# Swapping side chains on a nanobody against LPXK

The target is the probable tetraacyldisaccharide 4'-kinase, mitochondrial (LPXK), of Arabidopsis thaliana.

Target sequence: IASSLYGVALQIRRSLYRYSLLQKHRLPVPVISVGNLSWGGNGKTPMVEYISQFLVDSGLTPLILTRGYAGGDEVKMLERHLRGGPVKIGVGANRAATAALFLDKYGCVDSSSLRSFFDLHERAQVWTISEKIGCIILDDGMQHWSLSRDLEIVMLNGLNPWGNGHLMPHGPLREPLLALERADVAVVHHVDLITKQSLRDIENMIQGFKKSIPIFYSKMVPKYLFDVKNARSHVALEALRCASVLCVSAIGSADAFVKSIEMTGAHYVDRLDFSDHHLFEAEDVETMSRRAKGLEHKSNCKPIIVVTEKDYDRDPEILKCLDSYTVLVLCSELQITPILETDVDSFNYTLMKALAAKFYVSS

Starting nanobody, numbered sequentially rather than by an antibody scheme: QVQLVESGGGVVQPGRSLRLSCAASGFTFSSYAMGWYRQAPGKQRELVASISSGGSTINYADSVKGRFTISRDNSKNTMYLQMNSLKPEDTAVYYCARVQVYEISGKYEVFDYWGQGTQVTVSS

This is the structural model for those sequences.
């Protein structure tokens, strides 16, 4: 019954926008939305980071807009990764108000300059980066209809794209699957962890709602580690070669994490899996210590404890209590995977084409 | 209607402690970052501490680091400021404020609603 009431509320909102009874705000710079249809593990935040870095490398300063969400500061990992660069990260409950305040504070690149940027970029000419905001990225933007977007990217968790097929609270869906019609691009995440048949089933479902939608694929690729006692440290993955490693995680994809560590060439790999989203407590630290001591006994060397970025960012201080052991955080990056005829260049081209289109529509 | 009501102020001797509370209503408290400001007589308001909506990002003014602790309980729609080792320089009206927007870097914050304030006086 609650899911049915939620579904009716969604239909009322759709109708209000369809008949112009609620107004969308248009912003003076291109707007990319990165969102999902269901909660959990779909690669949304890594994709926001990927797009941000691509825009910076292309000479535009992005503003990432995220909501002041109850129960979490989801952007801590994003800030840690983007610190020291030109990216602006704005937090506020009202995305349109946040956009307006940041554009006023930092300025925005004017339309003629943005048109020139896209024309010159096609010709591979040099563009001088501006401190003014040149593009806005809506983190988790799909359900936020009050802002006009130039590109709607929908992230799907390849491991569990639809949940049980039901809306919240009965299932994990935030909108009916019909909402895929609003997507300009779909990205299937964790494609390295699913079968080809599962991938085709997902593709067929997506194409059932929007036949010509471009579908891209992504995965997380380990890159380096850092010590919990020094977040600025940079440890090569090769440091785990021939080591004894205890993998500790409270995530939905623990098998993928452990496999990533095994592929580093570690001699012994043990694991301690907690439920997804578990907040570590003092008892858990004691359990980690006991497990590490057991592994130390078996392997005749002191093990390295490895955690995920999500587990670190939830509570960086609790892990520092493991004084007797080296605790490293595995840092991974999103990679666009060329499985079919699409590749990284095709995805980046799709981004640039969609952003450029804002300036070629009749006005 | 957004309301922010401070409590817990008073007169205390140097070195003592006070705990301020800010009761929030009229909005989804858990969606907003919050802050404490103070204003001494003849001075401009200054940030004392701020806390993100989930409580995991906290900033303190240099003058209060190590002595003051900001916290929040989203289930009770309440923010707190534990003020230890109070000094005469801490004498001010303390204001609860709601953050409208902020930059995660800490370089930019905009507040849209303020409480009426509570007086804290530290004197012998």
């Amino acid at each position: 019954i609650a899911s049915s009431l939620y579904g009716v509320a969604l239909q009322i909102r759709r109708s209000l926008y369809r008949y112009s009874l609620l107004q969308k705000h248009r912003l003076p710079v291109p707007v990319i939305s990165v969102g999902n249809l269901s909660w959990g593990g779909n690669g949304k935040t890594p994709m926001v980071e990927y797009i941000s870095q691509f825009l910076v490398d292309s000479g535009l300063t992005p503003l990432i807009l995220t909501r002041g969400y109850a129960g979490g500061d989801e952007v801590k990992m994003l800030e840690r990764h983007l610190r020291g660069g030109p990216v602006k990260i704005g937090v506020g409950a009202n995305r349109a108000a946040t956009a307006a305040l940041f554009l006023d504070k930092y300025g925005c690149v004017d339309s003629s300059s943005l048109r020139s940027f896209f024309d010159l970029h096609e010709r591979a000419q040099v563009w001088t980066i501006s401190e003014k905001i040149g593009c806005i990225i809506l983190d988790d933007g799909m359900q936020h209809w009050s802002l006009s977007r130039d590109l709607e990217i929908v992230m799907l968790n390849g491991l569990n794209p639809w949940g049980n097929g039901h809306l919240m609270p009965h299932g994990p869906l935030r909108e009916p699957l019909l909402a895929l019609e609003r997507a300009d691009v779909a990205v299937v995440h964790h494609v390295d962890l699913i079968t080809k048949q599962s991938l085709r089933d997902i593709e067929n479902m997506i194409q059932g709602f929007k036949k010509s939608i471009p579908i891209f694929y992504s995965k997380m690729v380990p890159k380096y580690l850092f010590d919990v006692k020094n977040a600025r440290s940079h440890v090569a993955l090769e440091a785990l070669r021939c080591a004894s490693v205890l993998c500790v995680s409270a995530i939905g994809s623990a098998d993928a994490f452990v496999k990533s560590i095994e592929m580093t060439g570690a001699h012994y790999v043990d694991r301690l899996d907690f439920s997804d989203h578990h907040l570590f407590e003092a008892e858990d630290v004691e359990t980690m210590s006991r497990r590490a001591k057991g592994l130390e006994h078996k392997s005749n060397c002191k093990p390295i404890i490895v955690v995920t970025e999500k587990d670190y960012d939830r509570d960086p201080e609790i892990l520092k209590c493991l004084d007797s052991y080296t605790v490293l955080v595995l840092c991974s990056e999103l990679q666009i995977t060329p499985i079919l005829e699409t590749d990284v260049d095709s995805f980046n081209y799709t981004l640039m084409k969609a952003l450029a289109a804002k300036f070629y529509v009749s006005s | 209607q957004v309301q922010l009501v401070e409590s817990g102020g008073g007169v205390v001797q140097p070195g003592r402690s006070l705990r301020l509370s800010c009761a929030a209503s009229g909005f989804t408290f858990s969606s907003y970052a919050m802050g404490w400001y103070r204003q001494a007589p003849g001075k401009q308001r200054e940030l004392v501490a701020s806390i993100s909506s989930g409580g995991s990002t906290i900033n303190y003014a240099d003058s209060v680091k190590g002595r003051f602790t900001i916290s929040r309980d989203n289930s009770k729609n309440t923010m707190y400021l534990q003020m230890n080792s109070l000094k005469p320089e801490d004498t001010a009206v303390y204001y609860c404020a709601r953050v409208q927007v902020y930059e995660i870097s800490g370089k930019y914050e905009v507040f849209d609603y303020w409480g009426q304030g509570t007086q804290v006086t530290v004197s012998s």

Every structure and every change in binding described here is a computed prediction that no measurement has checked.

## Trial 1: S50V and I104T

Problem: What happens when the binder's Ser50 in CDR2 becomes valine and Ile104 in CDR3 becomes threonine?

Solution: The predicted effect is probably negative, so the starting sequence remains the working design. Ile104 lies against target Val75, Glu79 and Ile89. Threonine keeps the packing and backbone hydrogen bond with Ile89 and forms a hydrogen bond to Glu79, but it loses Val75, and the binder shifts. Position 50 makes no lasting contact either way. Lost hydrophobic contact may be the cost, though neither swap is tested alone.

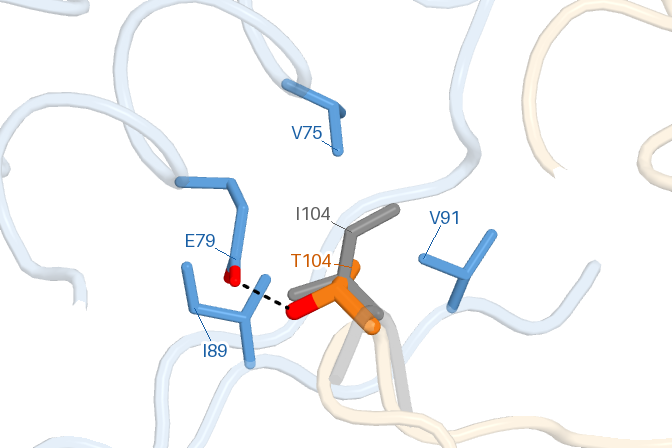
I104T is shown with the old side chain in gray, the new one in orange, and target Val75, Glu79, Ile89 and Val91 in blue. Throughout, dashed lines are the polar contacts of just the one model drawn; some don't hold up in repeat predictions, and the text doesn't count them.

## Trial 2: S53T, Y102W, I104V and Y108L

Problem: How does the binder fare with S53T in CDR2 and Y102W, I104V and Y108L in CDR3?

Solution: Together they have a negative predicted effect and are dropped. Thr53 only grazes the target, as serine does, while Trp102 and Val104 preserve their predecessors' contacts. Leu108 has no hydroxyl and loses tyrosine's hydrogen bond to the backbone of target Leu101. The binder moves: its Lys107 gains a backbone hydrogen bond to target Lys105, but its Tyr32 and Gln100 leave target Ala93 and Leu101. These losses plausibly outweigh the gain.

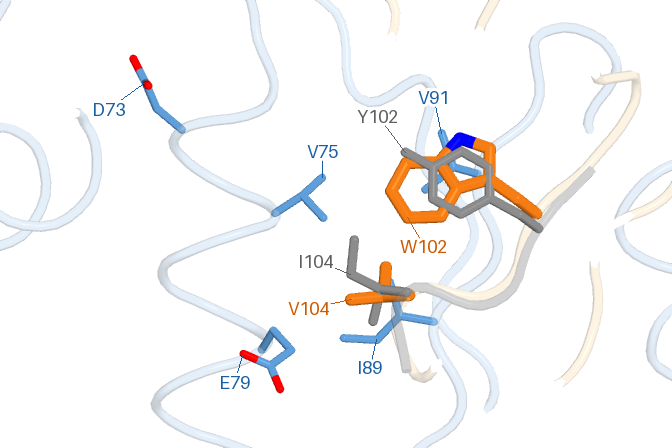
I104V and Y102W appear with target Asp73, Val75, Glu79, Ile89 and Val91.

## Trial 3: S30L, S53L and I104L

Problem: What does a leucine in each CDR do, replacing Ser30, Ser53 and Ile104?

Solution: The predicted effect is neutral, and the working design stands. Leu104 makes the same contacts as isoleucine. Where the serines touch little or nothing, Leu53 rests on target Tyr69 and Leu30 brushes it. Binder Ser56 gains a backbone hydrogen bond to target Lys76, while binder Val110 leaves target Leu101. Gains and losses may cancel.

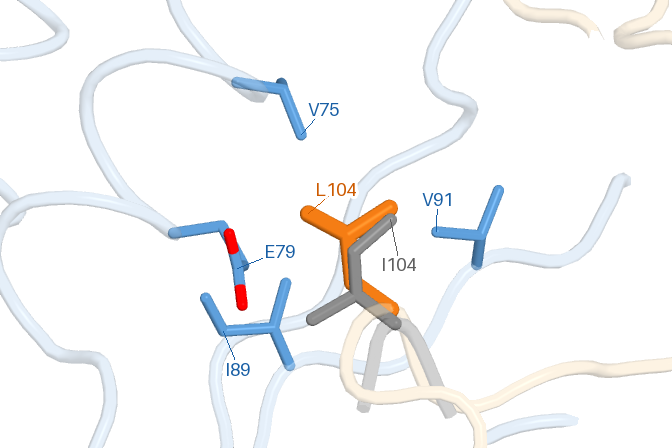
I104L is drawn beside target Val75, Glu79, Ile89 and Val91.

## Trial 4: A33L and I104T

Problem: Suppose I104T is paired with A33L in CDR1. Which way does the prediction go?

Solution: It is slightly negative, and neither swap is kept. Neither alanine nor leucine at 33 holds a target contact. Thr104 retains target Glu79 and Ile89 but again gives up Val75, suggesting a small price for the shorter, more polar side chain.

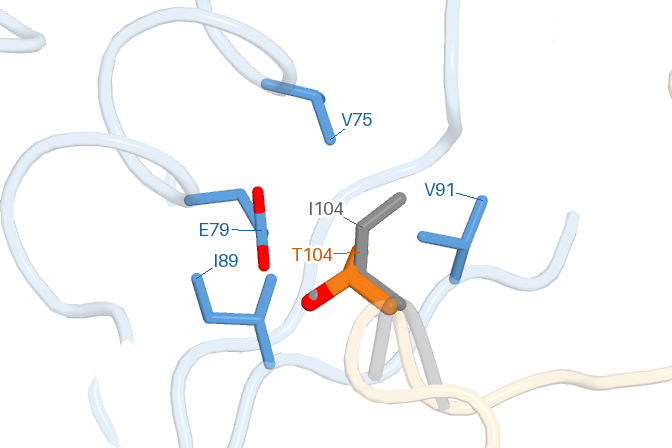
Target Val75, Glu79, Ile89 and Val91 are shown around I104T.

## Trial 5: S31D, S56D, I104T and K107E

Problem: What if I104T comes with an acidic swap in each CDR, namely S31D, S56D and K107E?

Solution: The predicted effect is positive, and all four enter the working design. Ser31 only skims target Arg67 and Ala93, whereas Asp31 forms a salt bridge with Arg67. Position 56 trades a hydrogen bond to target Asp73 for a salt bridge with target Lys76. Thr104 again lacks the contact with target Val75, and Glu107, like lysine, merely brushes target Tyr106. Pairing carboxylates with the target's basic side chains is the likeliest explanation, although no swap is isolated.

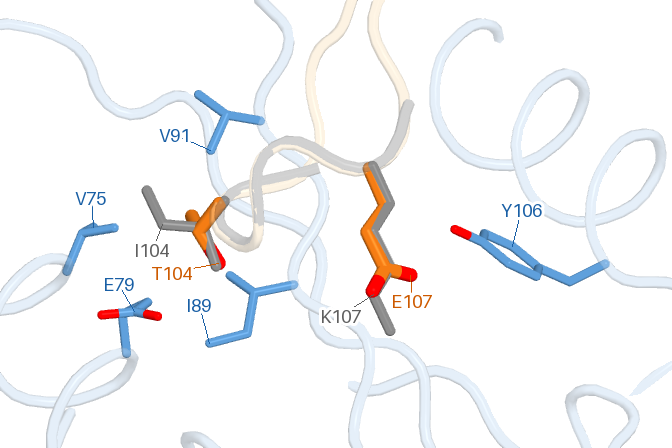
I104T and K107E are shown with target Val75, Glu79, Ile89, Val91 and Tyr106.

## Trial 6: S53Y, T57Y and E107K

Problem: What follows when Ser53 and Thr57 in CDR2 become tyrosines and Glu107 returns to lysine?

Solution: This set is discarded, its predicted effect being negative. Ser53 in the working design makes a hydrogen bond to the backbone of target Gly68, which Tyr53 replaces with packing. Tyr57 loses threonine's light touch on target Lys76, against which binder Asp56 now packs. Position 107 still grazes target Tyr106. The lost hydrogen bond may matter, since a small hydroxyl can approach a loop's backbone more easily than a bulky ring.

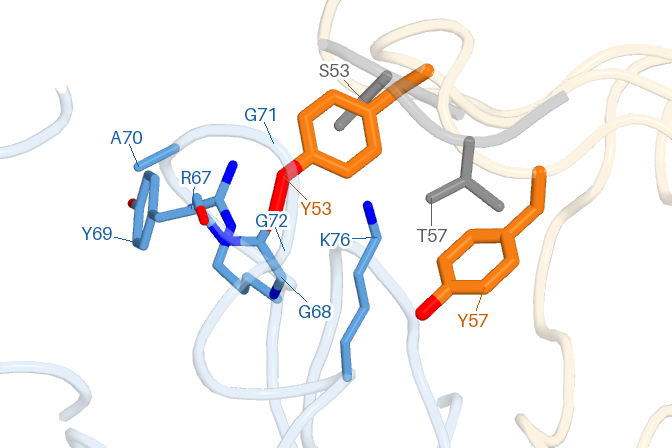
S53Y and T57Y appear beside target Arg67 through Gly72 and Lys76.

## Trial 7: S50L, E107K and E109R

Problem: How does S50L in CDR2 combine with two charge reversals in CDR3, E107K and E109R?

Solution: The combination has a positive predicted effect and becomes the working design. The contacts do not explain why. Positions 50 and 109 have no stable target partner before or after, and 107 stays at the fringe of target Tyr106. Altered overall charge or better support for the loops is conceivable, but untested.

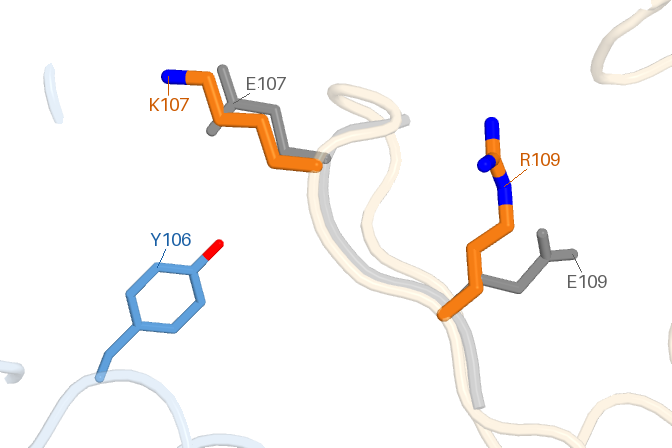
E107K and E109R are drawn with target Tyr106.

## Trial 8: E103F

Problem: What does phenylalanine do in place of Glu103 in CDR3?

Solution: The predicted effect is strongly negative, so glutamate stays. Glu103 nestles against target Phe102 and Tyr106 and makes a hydrogen bond to Tyr106. With phenylalanine, the binder can no longer be placed reliably on the target. The ring is bulkier and cannot replace that bond, so this site appears to need a polar partner despite its aromatic lining.

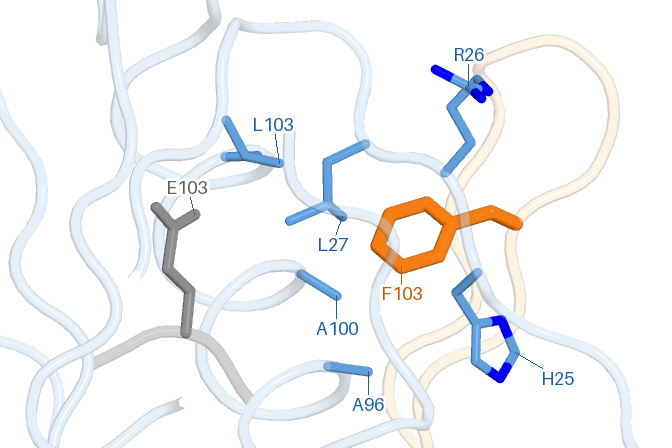
E103F is shown with the earlier binder overlaid on the new pose, alongside target His25, Arg26, Leu27, Ala96, Ala100 and Leu103.

## Trial 9: S30R, T57Y and Y102W

Problem: Each CDR receives a larger side chain through S30R, T57Y and Y102W. What is the result?

Solution: A slightly negative effect is predicted, and the working design is unchanged. Arg30, like serine, finds no steady partner, and Tyr57 just reaches target Lys76. Trp102 keeps tyrosine's contacts with target Val91. Binder Asp56 exchanges its salt bridge with target Lys76 for a backbone hydrogen bond, but the contacts single out no clear cause.

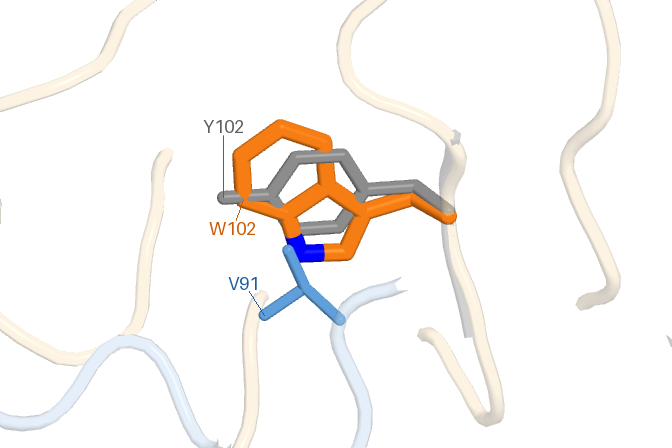
Y102W appears next to target Val91.

## Trial 10: L50F and Q100K

Problem: What comes of phenylalanine at Leu50 in CDR2 together with lysine at Gln100 in CDR3?

Solution: The predicted effect is negative, and both are set aside. Position 50 still lacks a steady contact, and Lys100 leans on target Leu101 as glutamine does. Elsewhere, binder Asp31 and Asp56 lose their salt bridges, and Asp56 sits near the like charge of target Asp73. New hydrogen bonds from binder Ser53 and Asp56 to target Tyr69 and Lys76, both involving backbone, apparently fail to compensate.

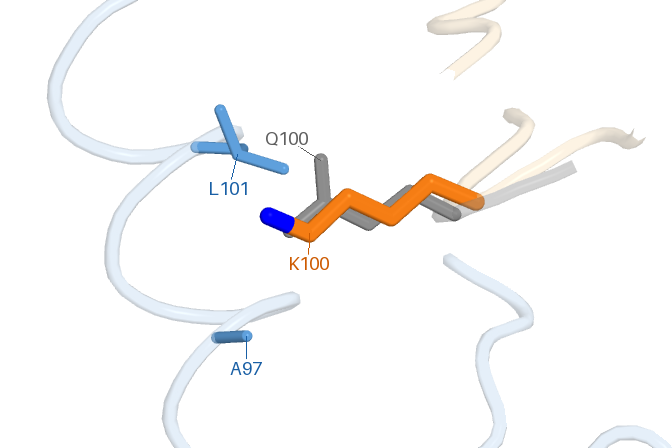
Q100K is shown with target Ala97 and Leu101.

## Trial 11: Y102W

Problem: What does Y102W in CDR3 do on its own?

Solution: Alone, its predicted effect is negative, and Tyr102 is retained. Both residues lie against Val91 on a target strand and share a backbone-to-backbone hydrogen bond with it, so the contacts leave the difference unexplained. The larger ring may fit less comfortably, which would agree with trials 2 and 9.

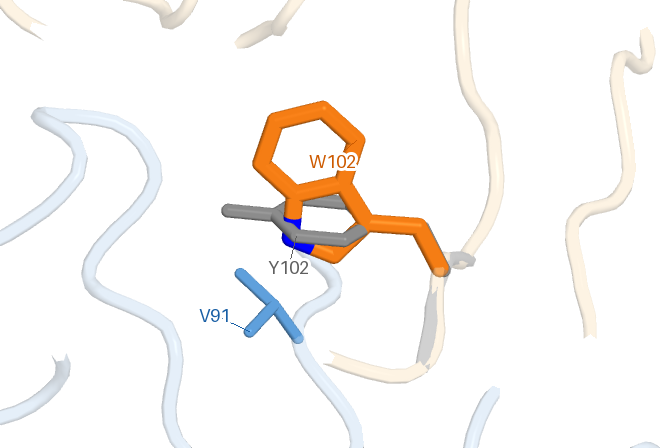
Target Val91 is drawn beside Y102W.

## Trial 12: L50F

Problem: And how does L50F in CDR2 behave by itself?

Solution: The prediction is essentially unchanged, so Leu50 stays. Neither side chain engages the target. Binder Asp56 trades its salt bridge with target Lys76 for a backbone hydrogen bond, binder Thr104 gains a hydrogen bond to target Glu79, and binder Tyr108 stops packing against target Leu101. That salt bridge therefore seems replaceable, and suspicion for trial 10 falls on Q100K, alone or in combination.

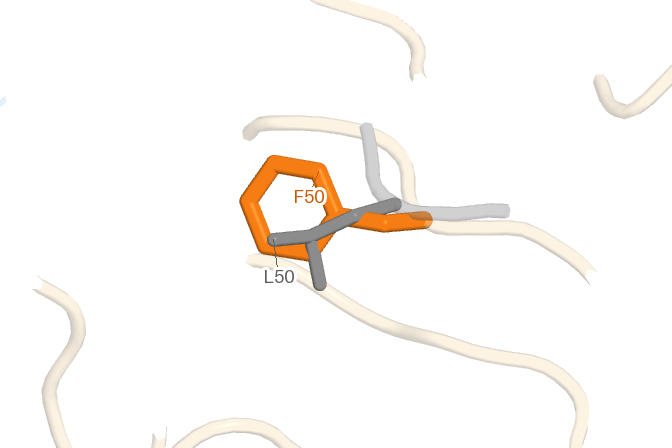
L50F is shown with no target residue near enough to draw.

## Trial 13: D31E and G35A

Problem: In CDR1, D31E and G35A each add one carbon. What difference does that make?

Solution: The predicted effect is slightly positive, and both join the working design. Glu31 keeps aspartate's salt bridge with target Arg67, while position 35 has no lasting contact in either form. The longer acid may reach arginine more easily, or alanine may steady the binder's fold; this trial cannot separate the two.

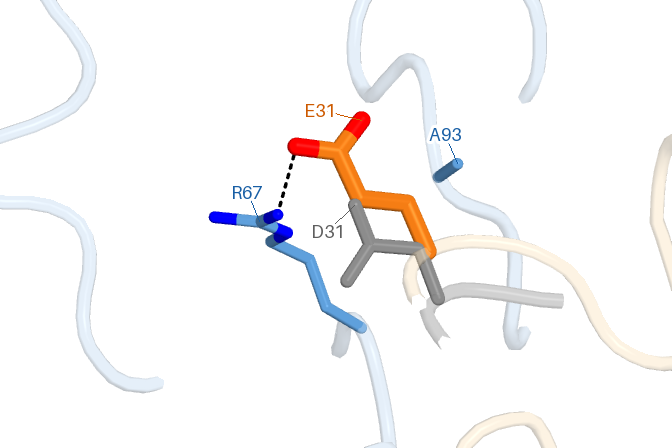
D31E appears with target Arg67 and Ala93.

## Trial 14: Q100E

Problem: What happens when Gln100 in CDR3 becomes glutamate, similar in shape but charged?

Solution: The predicted effect is neutral, and glutamine remains. Both rest against target Leu101, presumably through the carbon stretch they share. Hydrogen bonds appear from binder Ser53 to the backbone of target Gly68 and from binder Thr104 to target Glu79, so added bonds need not improve predicted binding.

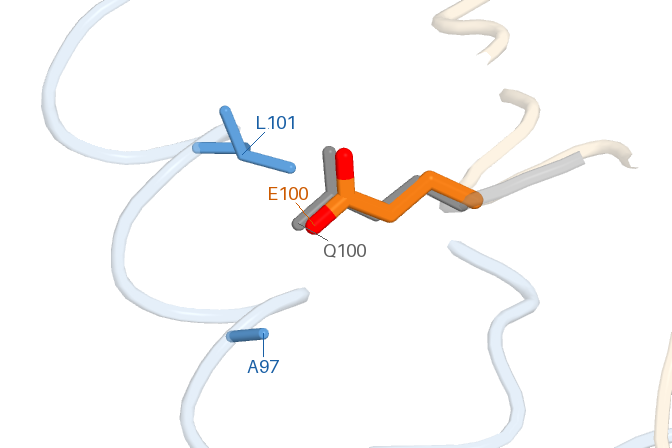
Q100E is drawn with target Ala97 and Leu101.

## The resulting design

The best design overall comes from trial 13 and is predicted to bind far better than the start. It carries S31E, G35A, S50L, S56D, I104T and E109R, with position 107 back at its original lysine.

Final sequence: QVQLVESGGGVVQPGRSLRLSCAASGFTFSEYAMAWYRQAPGKQRELVALISSGGDTINYADSVKGRFTISRDNSKNTMYLQMNSLKPEDTAVYYCARVQVYETSGKYRVFDYWGQGTQVTVSS

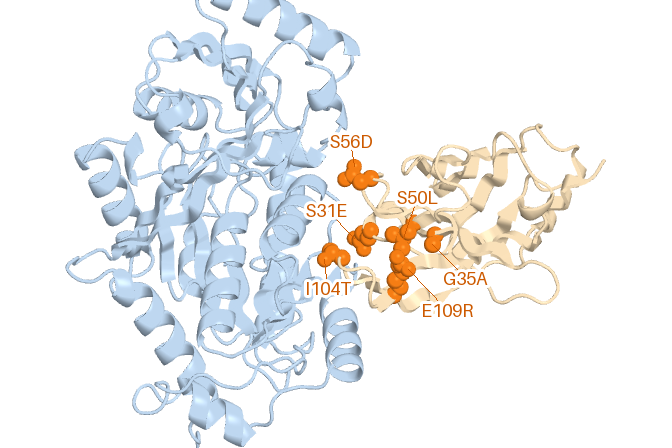
The whole final complex shows the target in pale blue, the binder in pale orange, and side chains that differ from the start as orange spheres.

## What does this target want from a binder?

The predictions favor an interface carried by CDR3. Binder Tyr102 and Thr104 pair their backbones with target Val91 and Ile89, and binder Glu103 makes a hydrogen bond to target Tyr106. Binder Gln100, Val101, Tyr108 and Val110 offer nonpolar surface to target Leu101, with Tyr108 also bonding to its backbone. Position 104 accepts isoleucine or leucine; threonine is carried along without evidence that it helps by itself.

Outside CDR3, the models favor an acid at binder position 31 facing target Arg67, with binder Tyr32 resting on target Ala93. The case for binder Asp56 is weaker, since its salt bridge is not a steady feature of the final complex. Binder Ala35, Leu50 and Arg109 arrive in favorable combinations but make no steady target contact.

The predictions argue most strongly against phenylalanine at binder position 103, plainly against tryptophan at 102, and more tentatively against lysine at 100, tyrosine at 53 or 57, and the loss of the Tyr108 hydroxyl.